Side-chain changes in an antibody Fv directed at a Striga TF-B3 domain-containing protein

The surface covered by the binder, on a TF-B3 domain-containing protein from Striga, comprised an exposed loop bearing glycine and arginine residues and an acidic stretch leading into a helix. The binder was an antibody Fv, formed from the variable domains of a heavy chain (HC) and a light chain (LC). However plausible, all structures and binding effects described here were computed, and none was measured.

The target sequence, possibly a single domain of the protein, was: MPAPLKRFFTVISNPGSRTMRLPLGLVHEYMLLVPLQCTLTTREGRTYEVTIRGNGEWIAFDEGWADFVAAEDIKSEYYLWFDRNSLREFVVTVIEENAVERKPSFLLP

The starting Fv was: VH: QITLKESGPTLVKPTQTLTLTCTFSGFSLSKNDPNASWIRQPPGKALEWLASIFEDDEKDYNPSLKSRLTVTKDTSKNQVVLTMTNMDPVDTATYYCARLYRRYLDYWGQGTLVTVSS VL: DIQMTQSPSSLSTSVGDRVTITCRASQDIKKYLAWYQQKPGKAPKLLIYDATTLESGVASRFSGSGSGTDFTFTISSLQPEDVATYFCQQDRGGIWTFGQGTKLEIK

Modelled complex:
């Protein structure tokens, strides 16, 4: 049976950033695969194409990351929780600065 | 409300090093790490990207000019500094700094004309 | 490097006319294209980013379309204050290139 893929979270300090560094603990899983096309999916099922770029020292979401942040209206001090379905597929939970998960966007006023 | 201002010499001699400073204002200094790009425009010609600097001190340089360029950031002063070595008359241009927000340049300075002549 | 080719290089037309400027990338740049307006002696001003999205405060007569390699900038009804040079800029892969510009004049 395959081992569960690692999960991680991050705090968004600058929603104007072009990229997002991934945890250093993931470098070994991706360093020989980069650049790698990946998918971010919100819990509501919205999908975004992103690229992981990097090397043996770091990896980051690069192309497509800023589009995700803009489309989902991610703000400073938001938390993002990432569950990996595969090396290329991430489910993202958006948690607002008050530590409560955001309601689905189509249900908001 | 965000403004950028370029400062530095307007005249340099061939072979000298040009140093230009871009100062950001109109936002909180304690919460912002200015990201910027430097762009130049020779008289009557197209814009040419020179360098970008990001919040993690990551940098991108125009490959054709990389050996001559250095970009640095002083976040305590909201300043970005461009240094370009071995100036030549073909480098005569208006030099702009611009705020880099995600993937585009949303605020530009007024620009400063730098003339390279003996 | 990704080259950006604009057409036409200059254009002279009348107030109220529809203006169309095209930009072609030498490689697929998806939606990563911006349009800028530059008036004589002034810094460029961002009008459109991500090919189609108007920057805040930009008049609705400006629009952009396209993706991939072929992009179009449109002014639906030309106004006197729109006299400027317009240029596109691509930002894919961290190396930025600009189109050579289109000088727009009113006859």
């Amino acid at each position: 049976m395959p081992a569960p893929l690692k999960r991680f979270f991050t705090v968004i300090s600058n929603p104007g950033s072009r990229t997002m560094r991934l945890p250093l603990g993931l470098v070994h899983e991706y360093m020989l695969l980069v650049p790698l096309q990946c998918t971010l999916t919100t819990r509501e099922g919205r999908t975004y194409e992103v690229t992981i770029r990097g090397n043996g020292e770091w990896i980051a979401f690069d192309e497509g990351w800023a589009d995700f942040v803009a489309a989902e209206d991610i703000k400073s001090e938001y938390y993002l929780w990432f569950d990996r379905n595969s090396l290329r597929e991430f489910v993202v939970t958006v948690i607002e600065e008050n530590a409560v998960e955001r309601k689905p966007s189509f249900l908001l006023p | 409300q965000i403004t950028l201002k370029e400062s530095g010499p307007t005249l340099v001699k061939p072979t000298q090093t040009l140093t230009l400073t871009c100062t950001f204002s109109g936002f909180s200094l304690s919460k912002n790490d200015p990201n910027a790009s430097w762009i130049r425009q020779p008289p009557g010609k197209a814009l040419e990207w020179l360098a970008s600097i990001f919040e993690d001190d990551e940098k991108d340089y125009n490959p054709s000019l990389k050996s001559r360029l250095t970009v640095t950031k002083d976040t305590s002063k909201n300043q970005v500094v461009l240094t370009m070595t071995n100036m030549d008359p073909v480098d005569t241009a208006t030099y702009y700094c611009a705020r880099l927000y995600r993937r585009y340049l949303d605020y530009w300075g007024q620009g400063t004309l730098v003339t390279v002549s003996s | 490097d990704i080259q950006m080719t604009q057409s036409p290089s200059s254009l002279s037309t009348s107030v109220g006319d529809r203006v169309t400027i095209t930009c072609r990338a030498s490689q697929d740049i998806k939606k990563y294209l911006a349009w800028y307006q530059q008036k004589p002696g002034k810094a460029p001003k961002l009008l459109i980013y991500d090919a189609t999205t108007l920057e805040s405060g930009v008049a609705s007569r400006f629009s952009g379309s396209g993706s991939g390699t072929d992009f179009t900038f449109t002014i639906s009804s030309l106004q006197p204050e729109d006299v400027a040079t317009y240029f596109c800029q691509q930002d894919r892969g961290g190396i930025w290139t600009f189109g050579q510009g289109t000088k727009l004049e009113i006859k």

Numbering ran sequentially along each chain, without an antibody scheme. Binder residues are marked HC or LC, and unmarked residues belong to the target. Each step altered the best design so far, the incumbent, and was compared with it.

The first step, HC Asn35Gln, strengthened predicted binding and was carried forward. The asparagine, in CDR-H1, had only grazed target Asn14, whereas glutamine formed a hydrogen bond to the backbone of Gly16. The extra methylene probably brought the amide within reach of the loop, where glycine leaves the main chain accessible.

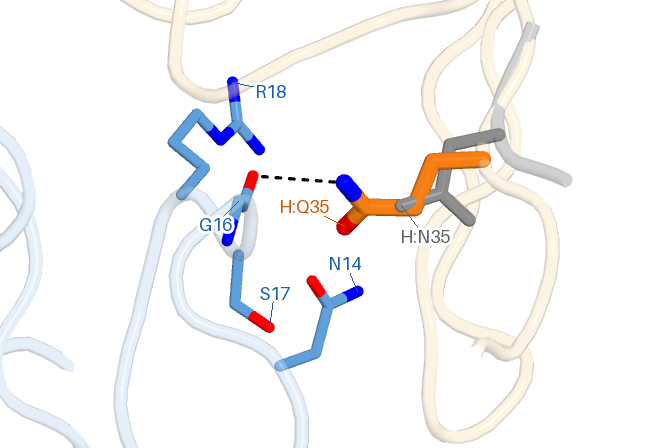
HC Asn35Gln is shown near target Asn14, Gly16, Ser17 and Arg18, with the old side chain in gray, the new one in orange and target residues in blue. Each close-up shows one of several predicted models, with close polar atoms joined by dashes; only those that persist from model to model count as bonds in the text.

HC Tyr101Val, in CDR-H3, produced a large predicted loss and was discarded. The tyrosine had rested against Gly16, and with valine the Fv could not be placed reliably on the target. A short, branched side chain may be a poor substitute for a flat ring lying over exposed backbone.

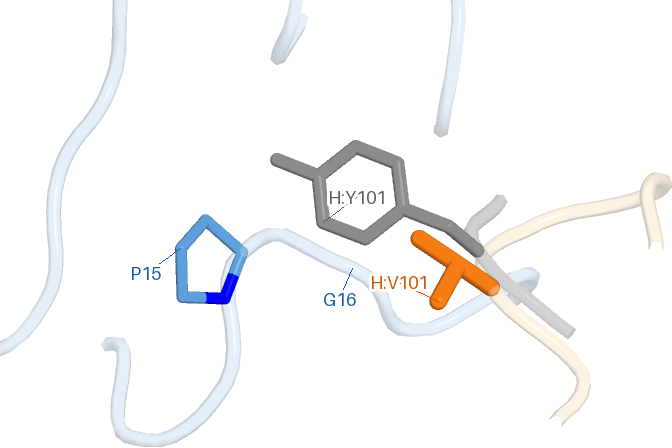
HC Tyr101Val is shown beside target Pro15 and Gly16.

With HC Tyr101Gln, predicted binding was also much weaker, and the incumbent stood. No dependable binding arrangement emerged to show what became of the Gly16 contact. Greater length and a polar tip were apparently not enough to replace tyrosine.

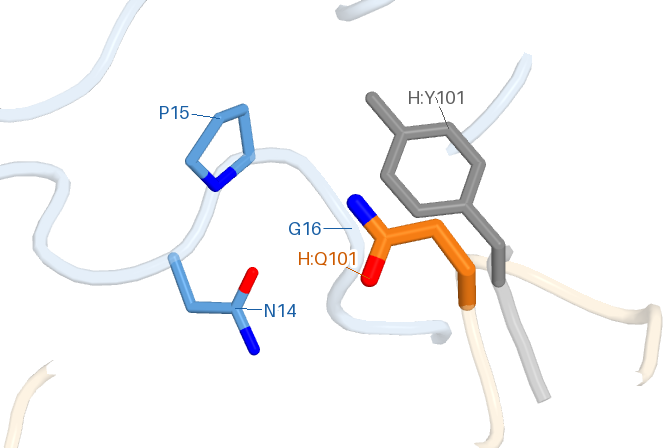
HC Tyr101Gln is drawn with target Asn14, Pro15 and Gly16.

The next step, LC Arg92Lys in CDR-L3, made the Fv less likely to bind, by the model, and was not kept. Arginine had lain against Glu63 and formed a salt bridge with it, while the placement of the lysine variant was uncertain. Since the charge was preserved, the reach or the broad, planar hydrogen-bonding group of arginine probably mattered.

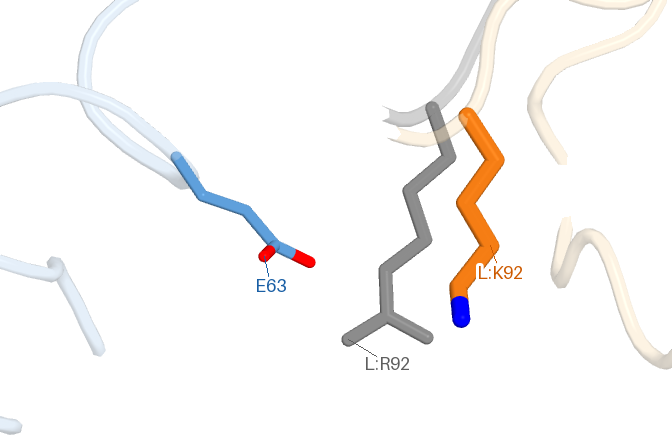
LC Arg92Lys is shown next to target Glu63.

Combining HC Lys31Arg/Leu100Pro/Tyr101Arg with LC Gly93Glu gave a large predicted loss, leaving the incumbent in place. HC Lys31 had formed a salt bridge with Glu77, HC Leu100 had brushed Gly16 and HC Tyr101 had packed against it, while LC Gly93 had no consistent partner. The variant had no well-defined position on the target. Removal of the tyrosine was a likely contributor, given the earlier steps, but the changes could not be separated.

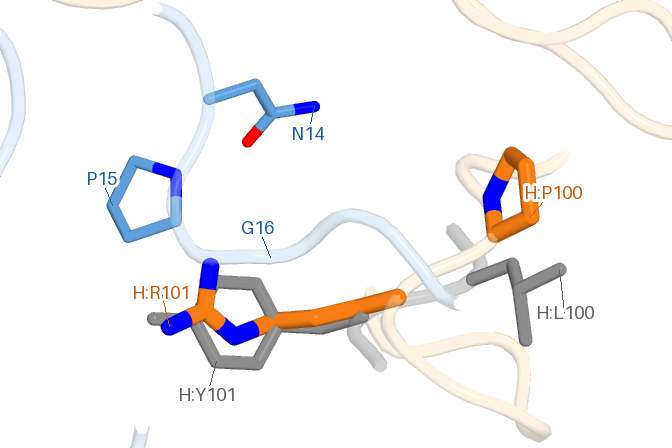
HC Tyr101Arg and HC Leu100Pro appear with target Asn14, Pro15 and Gly16.

HC Asn32Tyr/Phe54Tyr/Arg103Tyr, together with LC Asp91Gly, improved the modelled interface, and all four changes entered the incumbent. In CDR-H1, HC Tyr32 lay against Ser13 and Asn14, where asparagine had scarcely reached Asn14. In CDR-H2, HC Tyr54 kept the packing that phenylalanine had made with Arg18. In CDR-H3, HC Tyr103 settled against Arg18 and Ala66, which arginine had only skimmed. Neither residue at LC position 91 made a steady contact at this stage.

Elsewhere, HC Asp56 gained a salt bridge with Arg21, and HC Glu55 exchanged a hydrogen bond to Asn14 for one to Ser13. HC Arg102 gained a salt bridge with Asp67 and lost its hydrogen bond to the Pro15 backbone. Fuller aromatic packing could explain the gain, although this step alone could not assign it to any one change.

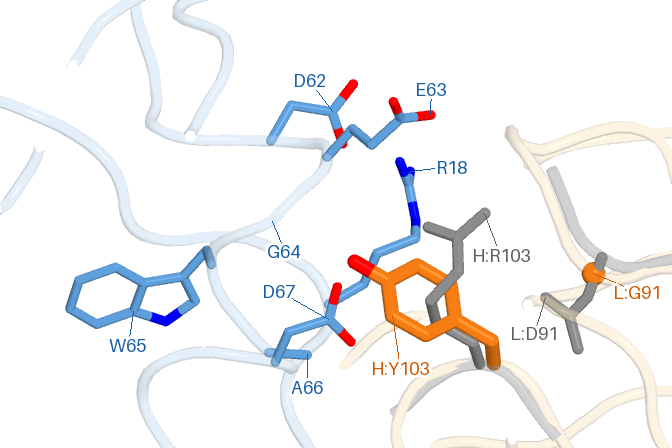
HC Arg103Tyr and LC Asp91Gly are shown with target Arg18 and the stretch from Asp62 to Asp67.

LC Gly94Arg, in CDR-L3, brought a further predicted gain and was retained. Glycine had made no lasting contact, but arginine formed a salt bridge with Asp62 and packed against Arg53. These additions seem to have outweighed both the nearness of the like-charged Arg18 and Arg53 and the loss of a salt bridge between HC Glu58 and Arg21.

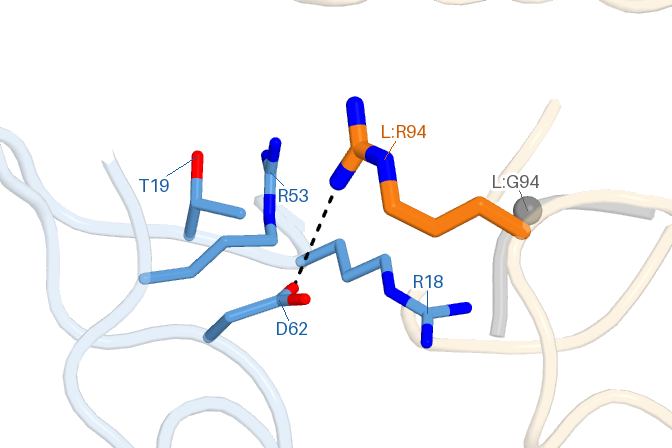
LC Gly94Arg is drawn among target Arg18, Thr19, Arg53 and Asp62.

After HC Gln35Tyr/Tyr54Phe/Tyr101His and LC Tyr32Gly, the Fv was far less likely to bind, by the model, and the set was rejected. The old HC residues had supplied the hydrogen bond to the Gly16 backbone and packing against Arg18 and Gly16, respectively. LC Tyr32, in CDR-L1, had lain against Glu63 and Asp67 and hydrogen-bonded to the latter. With both the loop and the acidic stretch affected, and no trustworthy complex to inspect, no single cause could be identified.

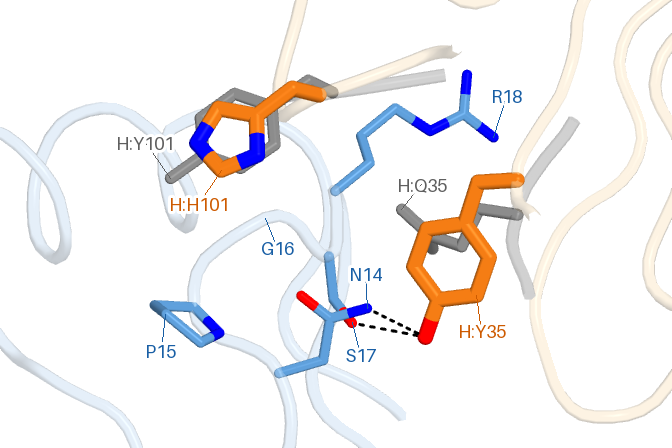
HC Gln35Tyr and HC Tyr101His are shown along the target loop from Asn14 to Arg18.

HC Leu100Ile left predicted binding about the same, so leucine stayed. In the incumbent this CDR-H3 residue had no steady target contact, and isoleucine only brushed Gly16. Exchanging hydrophobic isomers at the fringe of the interface presumably altered little.

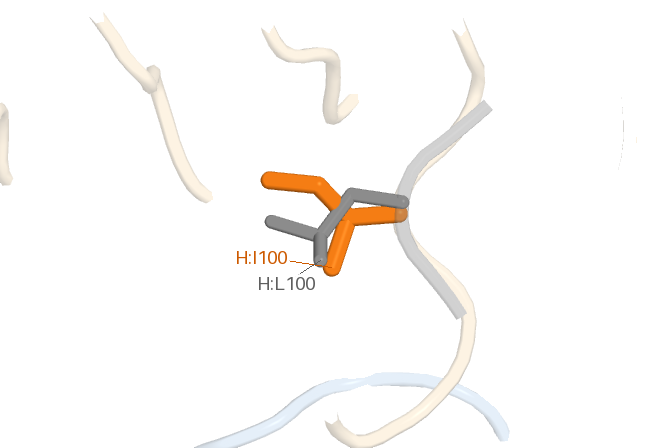
HC Leu100Ile is shown with no target residue close enough to be drawn.

The step joining HC Tyr54His/Tyr103Met to LC Tyr32Phe/Gly91Glu weakened predicted binding greatly and was set aside. In the incumbent, both HC tyrosines packed against Arg18, and HC Tyr103 also met Ala66 and Asp67 and hydrogen-bonded to the Gly64 backbone. LC Tyr32 made a hydrogen bond to Asp67, for which phenylalanine lacks the hydroxyl, and the backbone of LC Gly91 by now bonded to Arg18. The variant could not be positioned with confidence, and disturbance of any of these contacts might have contributed.

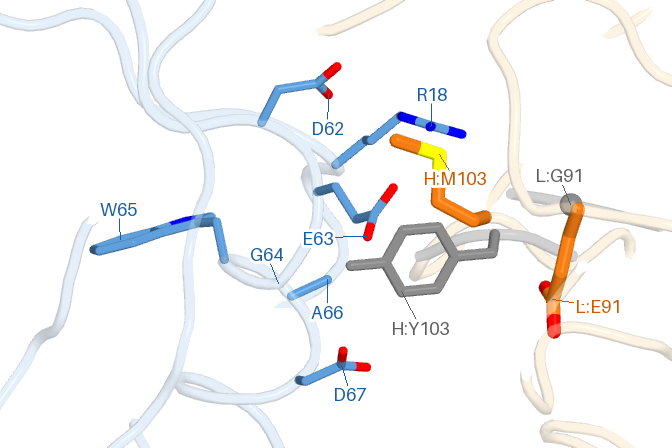
HC Tyr103Met and LC Gly91Glu, with the variant laid onto the earlier design's pose, appear beside target Arg18 and Asp62 to Asp67.

With HC Glu55Tyr, in CDR-H2, the modelled interface deteriorated sharply, and glutamate was kept. Its hydrogen bonds to Ser13 and Ser17 gave way to simple packing against Ser17. This polar part of the loop appeared to favor a carboxylate, a good hydrogen-bond acceptor, over aromatic bulk.

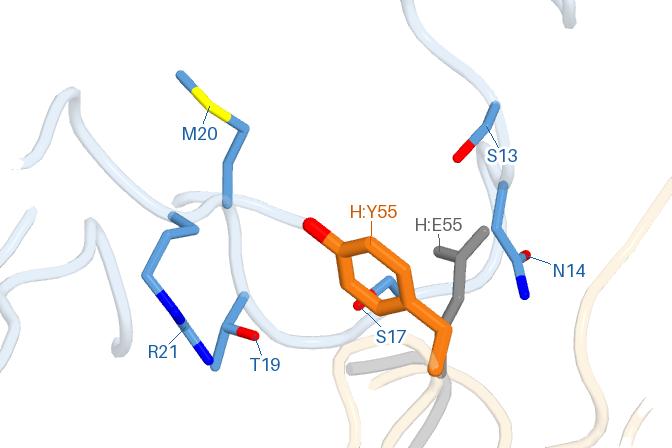
HC Glu55Tyr is shown with target residues including Ser13, Asn14, Ser17 and Arg21.

At the same position, HC Glu55Asp made no appreciable difference to predicted binding and did not displace the incumbent. Aspartate kept a hydrogen bond to Ser17, packed against it, and bonded to Asn14 in place of Ser13. Either acidic side chain, it seemed, could find suitable partners in the loop.

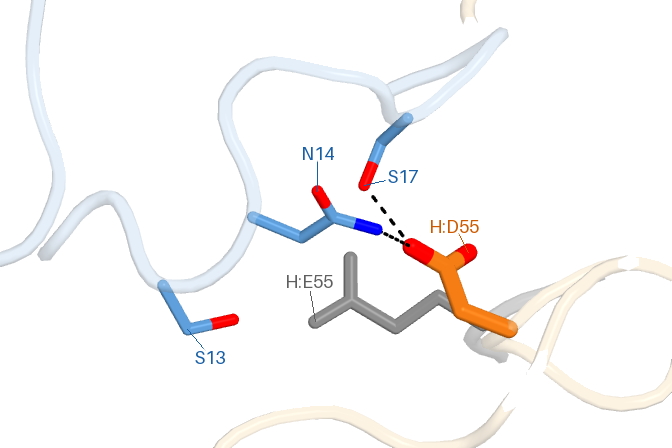
HC Glu55Asp is drawn with target Ser13, Asn14 and Ser17.

HC Tyr103Arg, a return to the starting residue, caused a large predicted loss and was dropped. Arginine still lay against Arg18 but set like charges side by side, and the contacts with Gly64, Ala66 and Asp67 disappeared. HC Tyr54 also lost its packing with Arg18, and LC Tyr32 its packing with Glu63, while HC Arg102 traded its Asp67 salt bridge for the earlier bond to the Pro15 backbone. This single change showed that HC Tyr103 mattered in its own right, probably because its neutral ring suited Arg18 and helped to seat other binder residues.

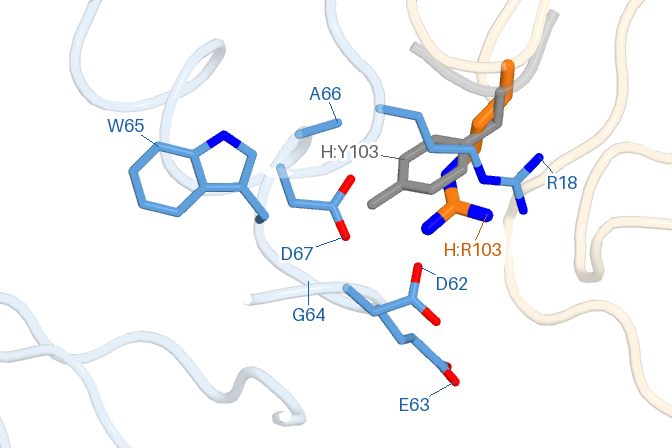
HC Tyr103Arg is shown near target Arg18, Gly64, Ala66 and Asp67.

For HC Glu58Asp/Arg102Gly with LC Tyr32Phe/Arg92Lys, predicted binding was far weaker, and the incumbent remained. HC Glu58 had paired with Arg53 and rested on Trp58. HC Arg102 had bonded backbone to backbone with Gly16, lain across Ala66 and Ala70, and formed a salt bridge with Asp67. The LC residues had engaged Glu63 and Asp67. No reliable complex was obtained, and although LC Arg92Lys had already been unfavorable alone, the share of each change was unresolved.

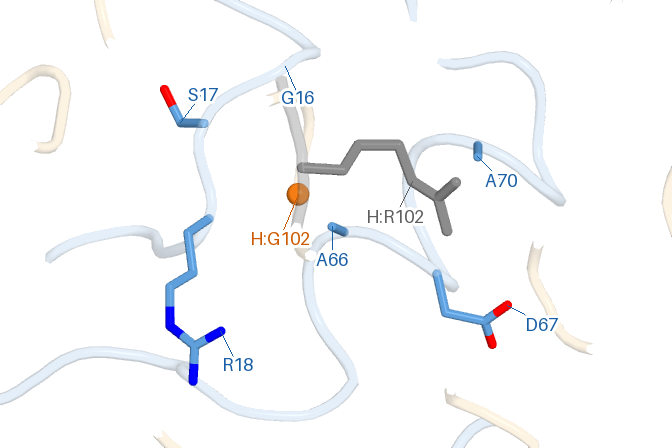
HC Arg102Gly appears with target residues including Gly16, Ala66, Asp67 and Ala70.

LC Arg94Asn made binding less likely, by the model, and was not adopted. Asparagine merely grazed Arg18, giving up the Asp62 salt bridge and the packing against Arg53, while HC Glu58 switched its salt bridge from Arg53 back to Arg21. As in the comparison with glycine, the contacts of arginine appeared to be worth the nearby positive charge.

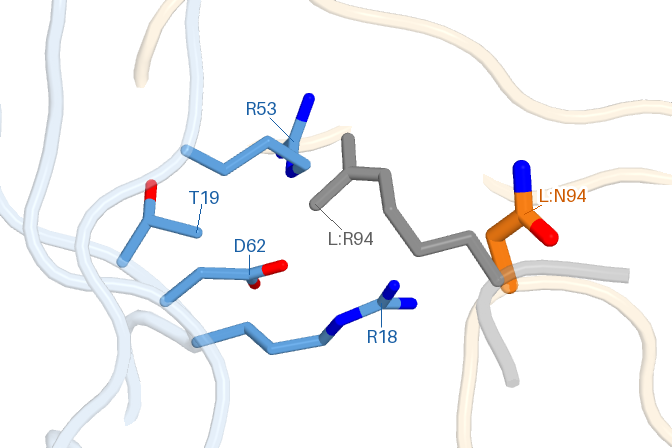
LC Arg94Asn is shown among target Arg18, Thr19, Arg53 and Asp62.

HC Tyr101Leu resulted in a large predicted loss, and tyrosine was retained. Leucine still packed against Gly16, so the contacts did not explain the difference. Taken with valine and glutamine, it suggested a need for something particular to tyrosine, perhaps its flat ring.

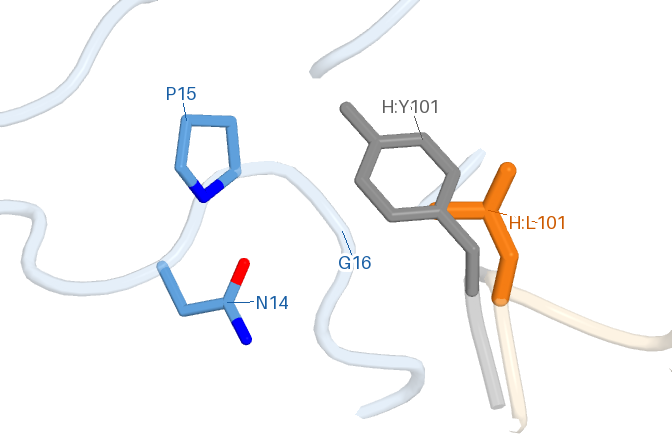
HC Tyr101Leu is drawn beside target Asn14, Pro15 and Gly16.

The best design overall carried HC Asn32Tyr/Asn35Gln/Phe54Tyr/Arg103Tyr and LC Asp91Gly/Gly94Arg. Its predicted binding was much stronger than that of the starting Fv, although its interface was modelled with only moderate confidence.

Its sequence was: VH: QITLKESGPTLVKPTQTLTLTCTFSGFSLSKYDPQASWIRQPPGKALEWLASIYEDDEKDYNPSLKSRLTVTKDTSKNQVVLTMTNMDPVDTATYYCARLYRYYLDYWGQGTLVTVSS VL: DIQMTQSPSSLSTSVGDRVTITCRASQDIKKYLAWYQQKPGKAPKLLIYDATTLESGVASRFSGSGSGTDFTFTISSLQPEDVATYFCQQGRGRIWTFGQGTKLEIK

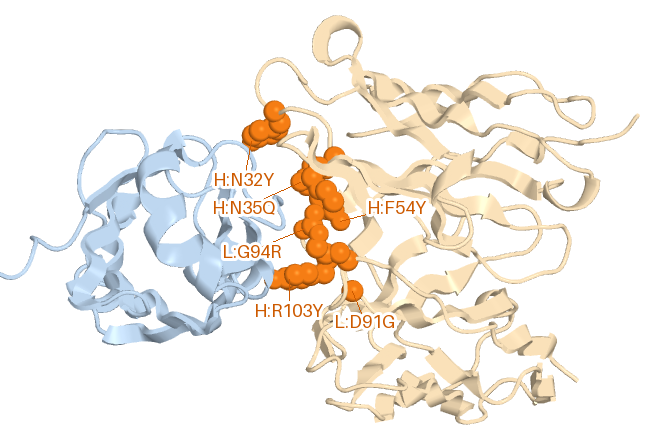
The whole final complex is shown with the target in pale blue, the binder in pale orange and the side chains that differ from the start as orange spheres.

Along the target loop, the predictions favored tyrosine at HC 101 over Gly16, glutamine at HC 35 to reach the backbone of that glycine, and an acidic residue of either length at HC 55 beside Ser17. Between the loop and the helix they favored tyrosine at HC 103, spanning Arg18, Gly64, Ala66 and Asp67. Facing the acidic stretch, they preferred arginine at LC 92 for Glu63 and at LC 94 for Asp62. Tyrosines at HC 32, HC 54 and LC 32, along with HC Glu58, HC Arg102 and LC Gly91, also took part in the modelled interface, but were never varied alone.

The predictions argued against aliphatic residues or glutamine at HC 101, arginine at HC 103, tyrosine at HC 55, lysine at LC 92, and small neutral residues at LC 94. Charge alone was an incomplete guide, since an arginine near Arg18 was favored where it also reached an acidic partner and disfavored where it displaced a well-packed tyrosine.